The target is an SCP2 domain-containing protein from Alphaproteobacteria.

Target sequence: MFDKIVNAVNEDAALVNQGKNLSCTFLIEIDSHANYITIKRGKMKGVVSGKFMMRRWDFAIRASETTWHKFWQPYPEPGYHDIFAMNRFEYCKIEGNIDILLSNIRYVKDLLAKPRLWKRVKAHD

Starting nanobody, numbered sequentially along the chain: DVQLVESGGGLVQPGGSLRLSCAASGFTIRDYVTGWFRQAPGKEREFIGAILDSEGETFYAVSVKGRFTISRDNSKNTLYLQMNSLRPEDTAVYYCAAHSVDSDLPLSERKYWGQGTLVTVSS

Modelled complex:
């Protein structure tokens, strides 16, 4: 999944430009599996993944596989469509340098939503 | 000129309540991600909570969830923090912050801070 996100983000010129002032590493944790995403000026420079891996990150979003599965549905149900809604309902935990996250909220939301697009077949109908 | 001015800090006993205000000028508070941070002596600045959009979606740190409530009054261009069930570990300087959603600006130029207001929770 995250390997495909790298291409989807970096090939989206509008998204890269939206994040042009963002450089950070953040963690997406799916149960016990860590995914460390490195951004340099809006481009994804790499993803490092592993079970029970411990690396430095600026902010983290942690949830169960079930929660992420619902989030990545092409048309997710309310409460699962947005990481902050998921946090309000205690489906996920958001922690770390929230200042970086909030300063780049649209970029992060659009990046995380990329997997929804390749499950949607609407555009070729 | 963008300016954020906090008020309402002071000394309060454990279990008490306090309401902080943040008057904004130079921008429309509804159009920004606005929130509260605090910094205790010897610690790094900690996120408390924010209002994330024009519709009023909120997000809170785990340490204050259920005790603190963020609200805003768009007609007064003012952000509020209602703090209930205060504990000695809530003692800190409280900062109001606003984040522009305009990603064309450098990160250091897309956010604004108030000067802070001191809250002391002690018997």

All structures and binding effects described here are predicted by computation, and none has been measured in a laboratory.

Round 1 makes two mutations in the nanobody's CDR3 loop, H99F and E109L, and predicted affinity rises. The original H99 rests against target S103, while F99 keeps that contact and also reaches target L102. Binder position 109 has no steady contact with the target as either glutamate or leucine. A nonpolar ring meeting a leucine is the likelier source of the gain, although the two mutations are not tested separately. The double mutant becomes the incumbent, the design on which further mutations are made and against which they are judged.

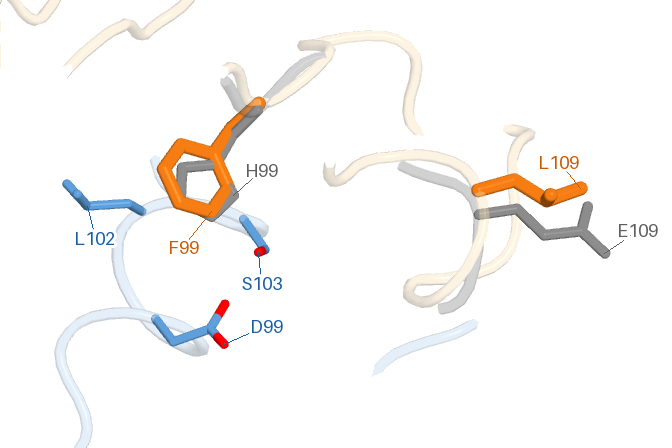
H99F and E109L with target D99, L102 and S103, showing old side chains in gray, new ones in orange and target residues in blue. The close-ups each come from a single predicted structure, whose polar contacts are dashed; the discussion ignores those that don't recur across predictions.

Round 2 tries E55R in CDR2, which is predicted to be tolerated, with no clear gain or loss. Neither side chain engages the target steadily, which probably explains why even a reversal of charge matters so little. Elsewhere, binder F99 loses its contact with target S103 at no evident cost. The incumbent stays.

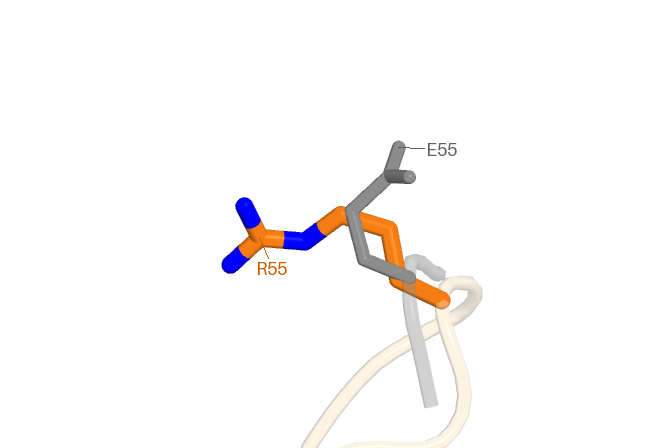
E55R, with no target residue near enough to be drawn.

In round 3, a variant carrying F59T, R110T and K111Y scores far below the incumbent. Before the change, binder F59 sits among target F84, N87, I94 and I98, a largely hydrophobic patch. Binder R110 hydrogen-bonds to target N104 and the backbone of target S103, and binder K111 forms a salt bridge with target D99. The variant cannot be placed on the target with confidence, so its contacts are unknown. Removing a large ring and two positive side chains plausibly undoes several anchors at once, and the mutations are discarded.

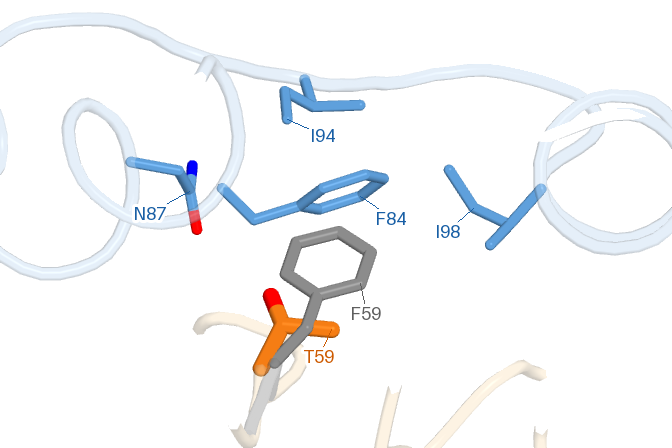
F59T laid onto the earlier design's pose, with target F84, N87, I94 and I98.

Round 4 combines I29L, F99Y and K111S, and predicted affinity holds about level. Position 29, in CDR1, makes no steady contact before or after. S111 gives up the lysine's salt bridge to target D99, but Y99 hydrogen-bonds to that aspartate while lying against it and target L102 and S103. The tyrosine hydroxyl may therefore compensate for the missing lysine. Binder E57 also switches its salt bridge from target R88 to K109, and binder S103 gains a backbone hydrogen bond to target N21. The incumbent is retained.

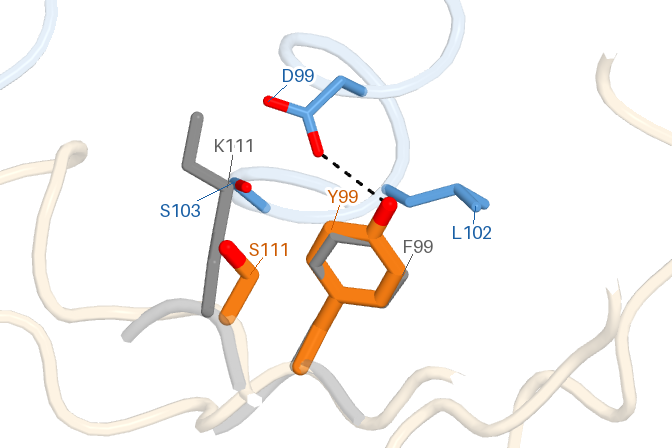
F99Y and K111S beside target D99, L102 and S103.

Round 5 introduces T58W, F59I and D104T, which together are predicted to weaken binding. W58 leans on target R88, which the threonine only grazed. I59 still meets target F84, N87 and I94 but no longer reaches I98. In CDR3, T104 trades the aspartate's salt bridge with target K20 for contact with target N17 and a backbone hydrogen bond to N21, while binder S103 loses touch with target Q18. The new contacts apparently do not repay the loss of the ring and the charge pair, and none of the mutations is kept.

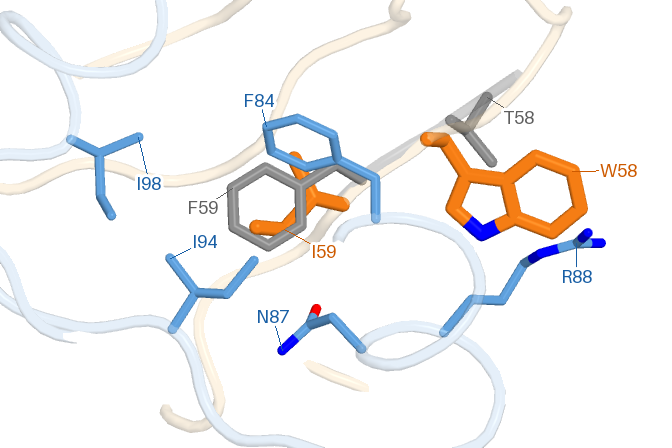
F59I and T58W with target F84, N87, R88, I94 and I98.

Round 6 brings F99K, L107H and K111V, and the result is expected to be a much weaker binder. In the incumbent, F99 covers target L102 and S103, L107 brushes target N21, and K111 pairs with target D99. No reliable arrangement of the new complex emerges. One reasonable reading is that lysine puts a charge against a hydrophobic leucine just as valine removes an established salt bridge, but the blame cannot be divided among the three mutations. The incumbent stands.

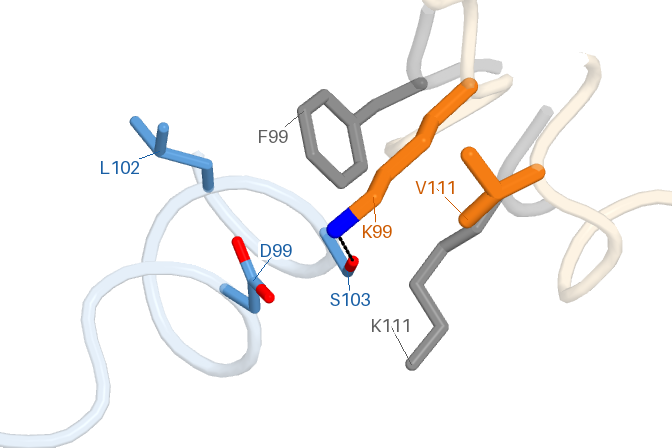
F99K and K111V near target D99, L102 and S103.

Round 7 joins E55R with S103P and L105I, a set predicted to be advantageous. R55 still has no steady partner, and binder I105 only skims target N21, as the leucine did. P103 keeps the serine's contact with target Q18 and adds a backbone hydrogen bond to N21. Elsewhere, binder E57 gains a salt bridge with target K109 and binder L107 settles against target L22, while F99 lets go of target S103.

Proline restricts the backbone and may hold CDR3 in a shape that suits this surface. E55R was neutral alone, which points toward the CDR3 mutations without isolating either. All three pass into the new incumbent.

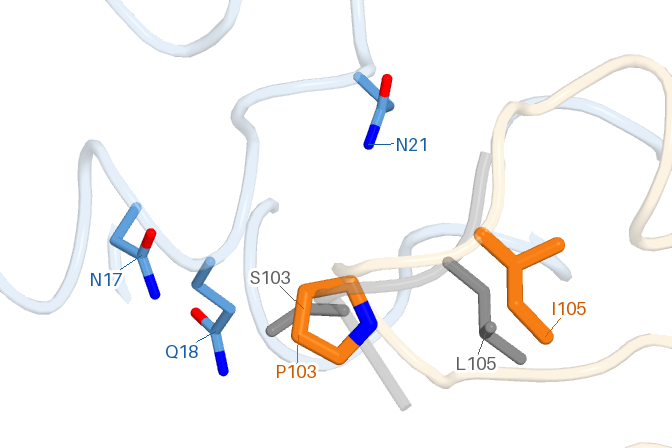
S103P and L105I with target N17, Q18 and N21.

With the single mutation D104H in round 8, predicted affinity falls. The binder's aspartate forms a salt bridge with target K20, whereas the mostly uncharged histidine finds no lasting contact. Binder R45 picks up a salt bridge to target D99, and binder K111 fits less closely against that residue. Because only one side chain changes, this is good evidence that D104 is useful, most likely through its negative charge. The aspartate stays.

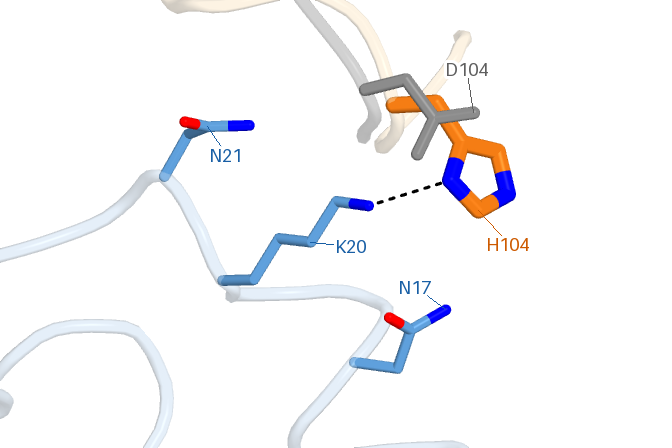
D104H beside target N17, K20 and N21.

Round 9 tests A50V, L107S and K111R, and the variant scores below the incumbent. V50 makes fuller contact with target L102 than alanine did, but binder V33 loses target L102 and I105, and binder L52 also loses that isoleucine. S107 makes only glancing contacts where the leucine lay against target N21 and L22. R111 preserves the salt bridge to target D99 without the lysine's close fit. A net loss of hydrophobic contact could explain the result, and the set is dropped.

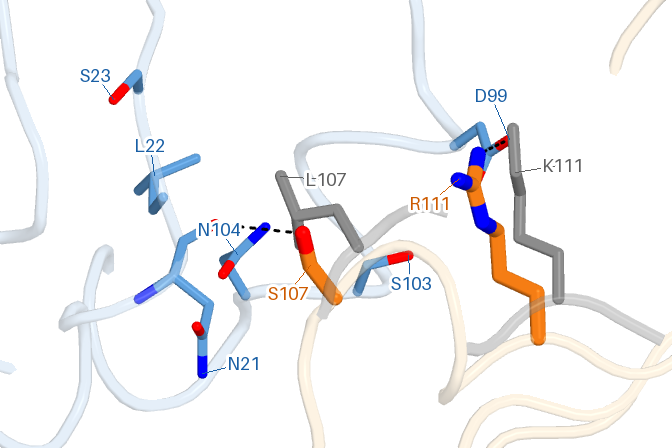
L107S and K111R with target N21, L22, S23, D99, S103 and N104.

Round 10 makes T58R in CDR2, a mutation predicted to be damaging. The threonine lies at the fringe of target R88, while the arginine makes no steady contact, and the neighboring binder E57 loses its salt bridge with target K109. A positive charge may be unwelcome near these basic target residues. Even a position that hardly meets the target can thus matter, and T58 is kept.

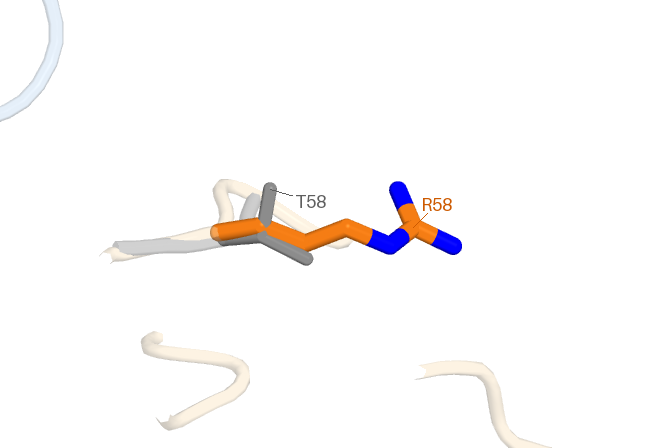
T58R, with no target residue within drawing range.

In round 11, L52Y, F59M and R110Y are made together, and predicted affinity falls sharply. The incumbent's L52 contacts target F84 and I105, F59 occupies the adjoining hydrophobic patch, and R110 supplies hydrogen bonds to target S103 and N104. The variant's binding position is too uncertain to show what replaces these contacts. Tyrosine could crowd the leucine's site, and methionine lacks the flat face of phenylalanine. As in round 3, F59 and R110 are lost together, so their contributions remain entangled. The incumbent is unchanged.

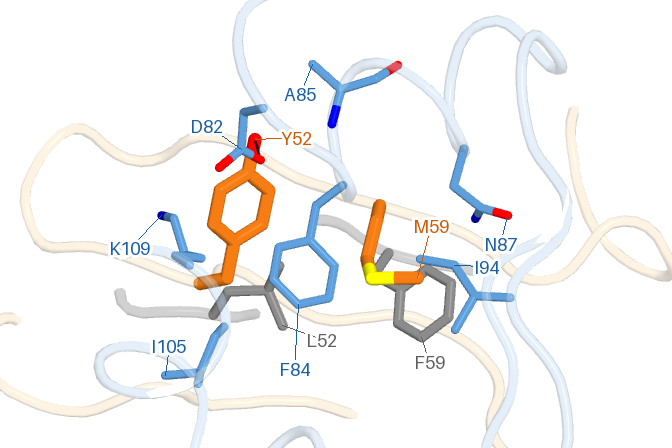
F59M and L52Y with target D82, F84, A85, N87, I94, I105 and K109.

Round 12 places P106Q in CDR3, and the variant scores about the same as the incumbent. The proline has only a marginal contact with target N21, and the glutamine has no steady one. Binder F99 regains target S103, while contacts lapse between binder V33 and target I105, binder E57 and target K109, and binder L107 and target L22. These shifts do not readily explain the level outcome. P106 remains.

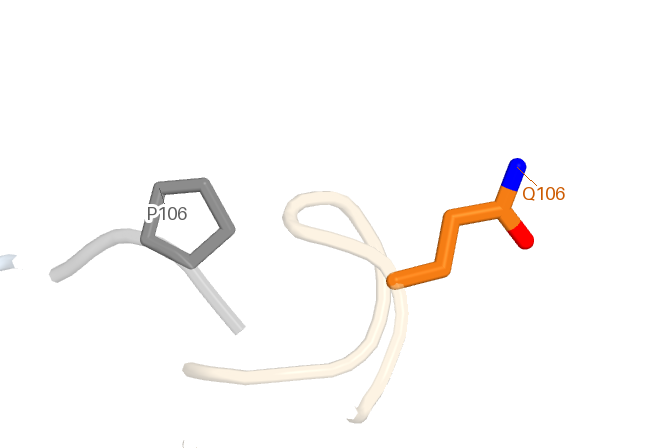
P106Q with the old binder laid onto the new pose and no target residue close enough to draw.

Round 13 applies V33I, P103M and R110K, which are predicted to weaken binding greatly. In the incumbent, V33 of CDR1 touches target L102 and I105, P103 engages target Q18 and N21, and R110 bonds to target S103 and N104. The modelling yields no trustworthy complex for the variant. Lysine keeps the charge of arginine but not its broad hydrogen-bonding group, so charge alone may be insufficient at position 110. Extra bulk at 33 or loss of the proline could equally be responsible, and all three mutations are set aside.

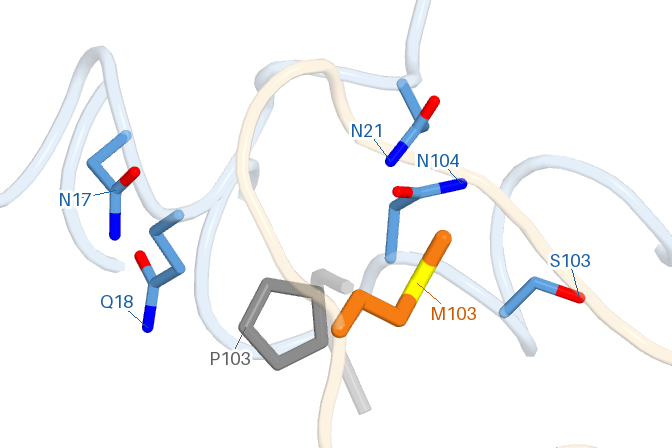
P103M laid onto the earlier design's pose, with target N17, Q18, N21, S103 and N104.

Round 14 tries V101Q in CDR3, and it is predicted to strengthen binding. Valine only grazes target L102 and S103, whereas the longer, polar glutamine forms a hydrogen bond to the backbone of L102. Binder V33 and L52 both lose contact with target I105, but the new bond appears to outweigh this. Even a hydrophobic target residue offers a polar partner through its main chain. Q101 joins the incumbent.

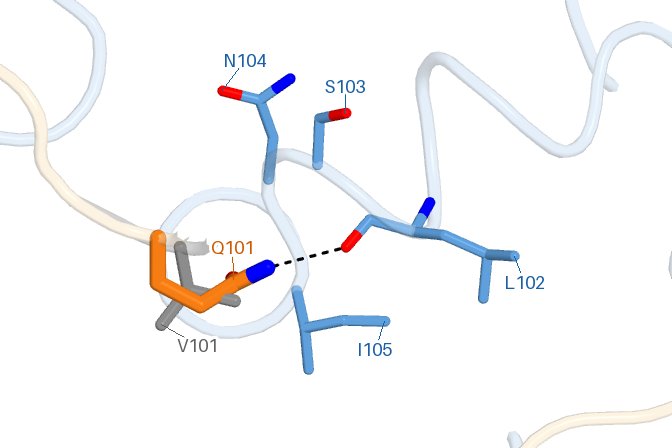
V101Q beside target L102, S103, N104 and I105.

Round 15 combines E57S, Q101E and P103G, giving what is expected to be a weaker binder. S57 escapes the like charge of target D82 but forfeits the salt bridge with target K109. E101 exchanges the bond to target L102 for hydrogen bonds to target Q18 and the backbone of target I105 and R106, and both it and binder L52 rest against that isoleucine. G103 keeps the backbone bond to target N21 but loses the proline's contact with Q18.

Binder A50 also parts from target L102, and binder K65 from the backbone of target N87. These losses, perhaps with added flexibility from glycine, seem to outweigh the new bonds. The incumbent carries on.

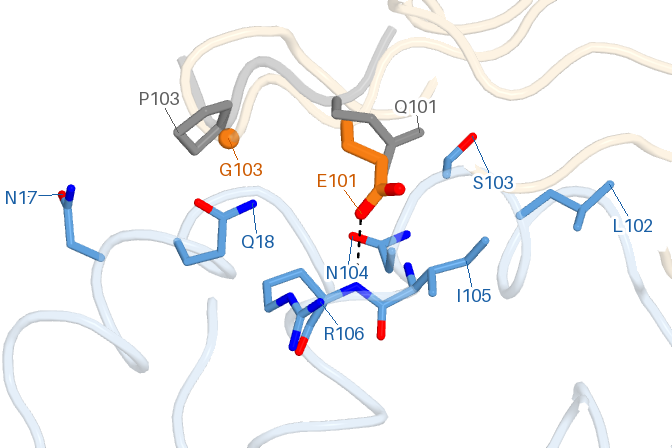
Q101E and P103G with target N17, Q18 and L102 through R106.

Round 16 makes V33F in CDR1, and the variant scores far below the incumbent. Valine sits against target L102, while the larger ring contacts target I105 instead, and binder A50 loses L102 as well. Binder Q101 gains hydrogen bonds to target Q18, S103 and I105 without rescuing the design. The ring probably does not fit the valine's space and disturbs the side chains around target L102. V33 is retained.

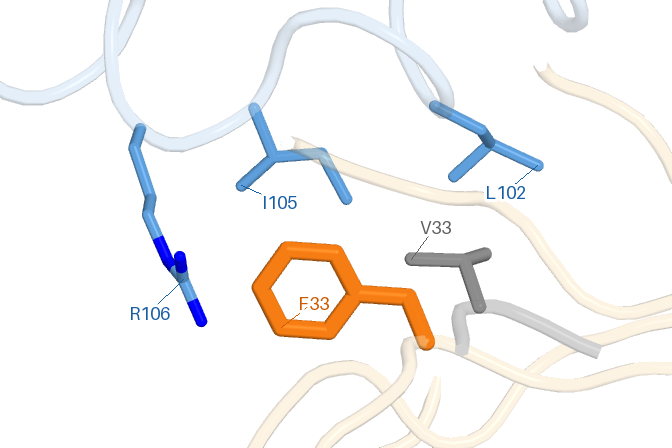
V33F with target L102, I105 and R106.

The best design overall is the incumbent from round 14, which carries E55R, H99F, V101Q, S103P, L105I and E109L. It is expected to be a far stronger binder than the starting nanobody, and its interface is modelled with confidence.

Final sequence: DVQLVESGGGLVQPGGSLRLSCAASGFTIRDYVTGWFRQAPGKEREFIGAILDSRGETFYAVSVKGRFTISRDNSKNTLYLQMNSLRPEDTAVYYCAAFSQDPDIPLSLRKYWGQGTLVTVSS

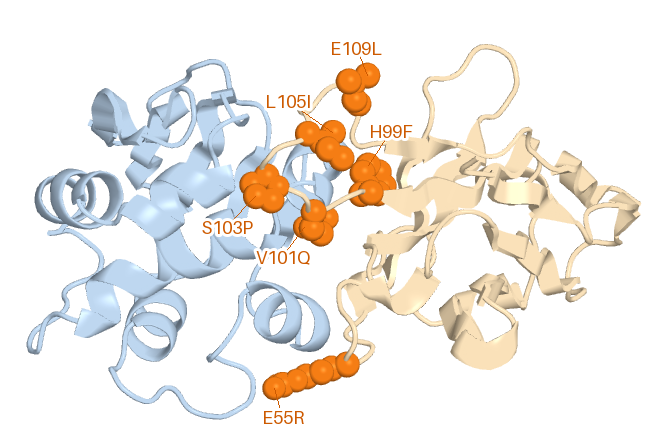
The whole final complex, with the target in pale blue, the binder in pale orange and side chains that differ from the start as orange spheres.

The predictions favor a binder that covers two neighboring hydrophobic areas of this target. Target L102 is surrounded by binder V33, F47, A50 and F99, where small side chains at 33 and 50 and an aromatic ring at 99 fare best. The patch formed by target F84, I94 and I98 takes the ring of binder F59, supported by L52 and F47.

Around this core, the favored polar contacts are a glutamine at binder 101 for the backbone of target L102, an aspartate at 104 for target K20, and an arginine at 110 for target S103 and N104. Binder E57 pairs with target K109, and binder K111 with target D99, although a tyrosine at 99 may stand in for the latter pairing. Proline at binder 103 and leucine at 107 suit the edge formed by target Q18, N21 and L22.

The clearest things to avoid, each predicted from a single mutation, are a bulky ring at 33, arginine at 58 and replacing the acid at 104 with histidine. Every variant that replaces F59 or R110 also scores lower, though always with other mutations present. On this target, the predictions favor adding hydrogen bonds where the close fit around L102 and F84 is preserved.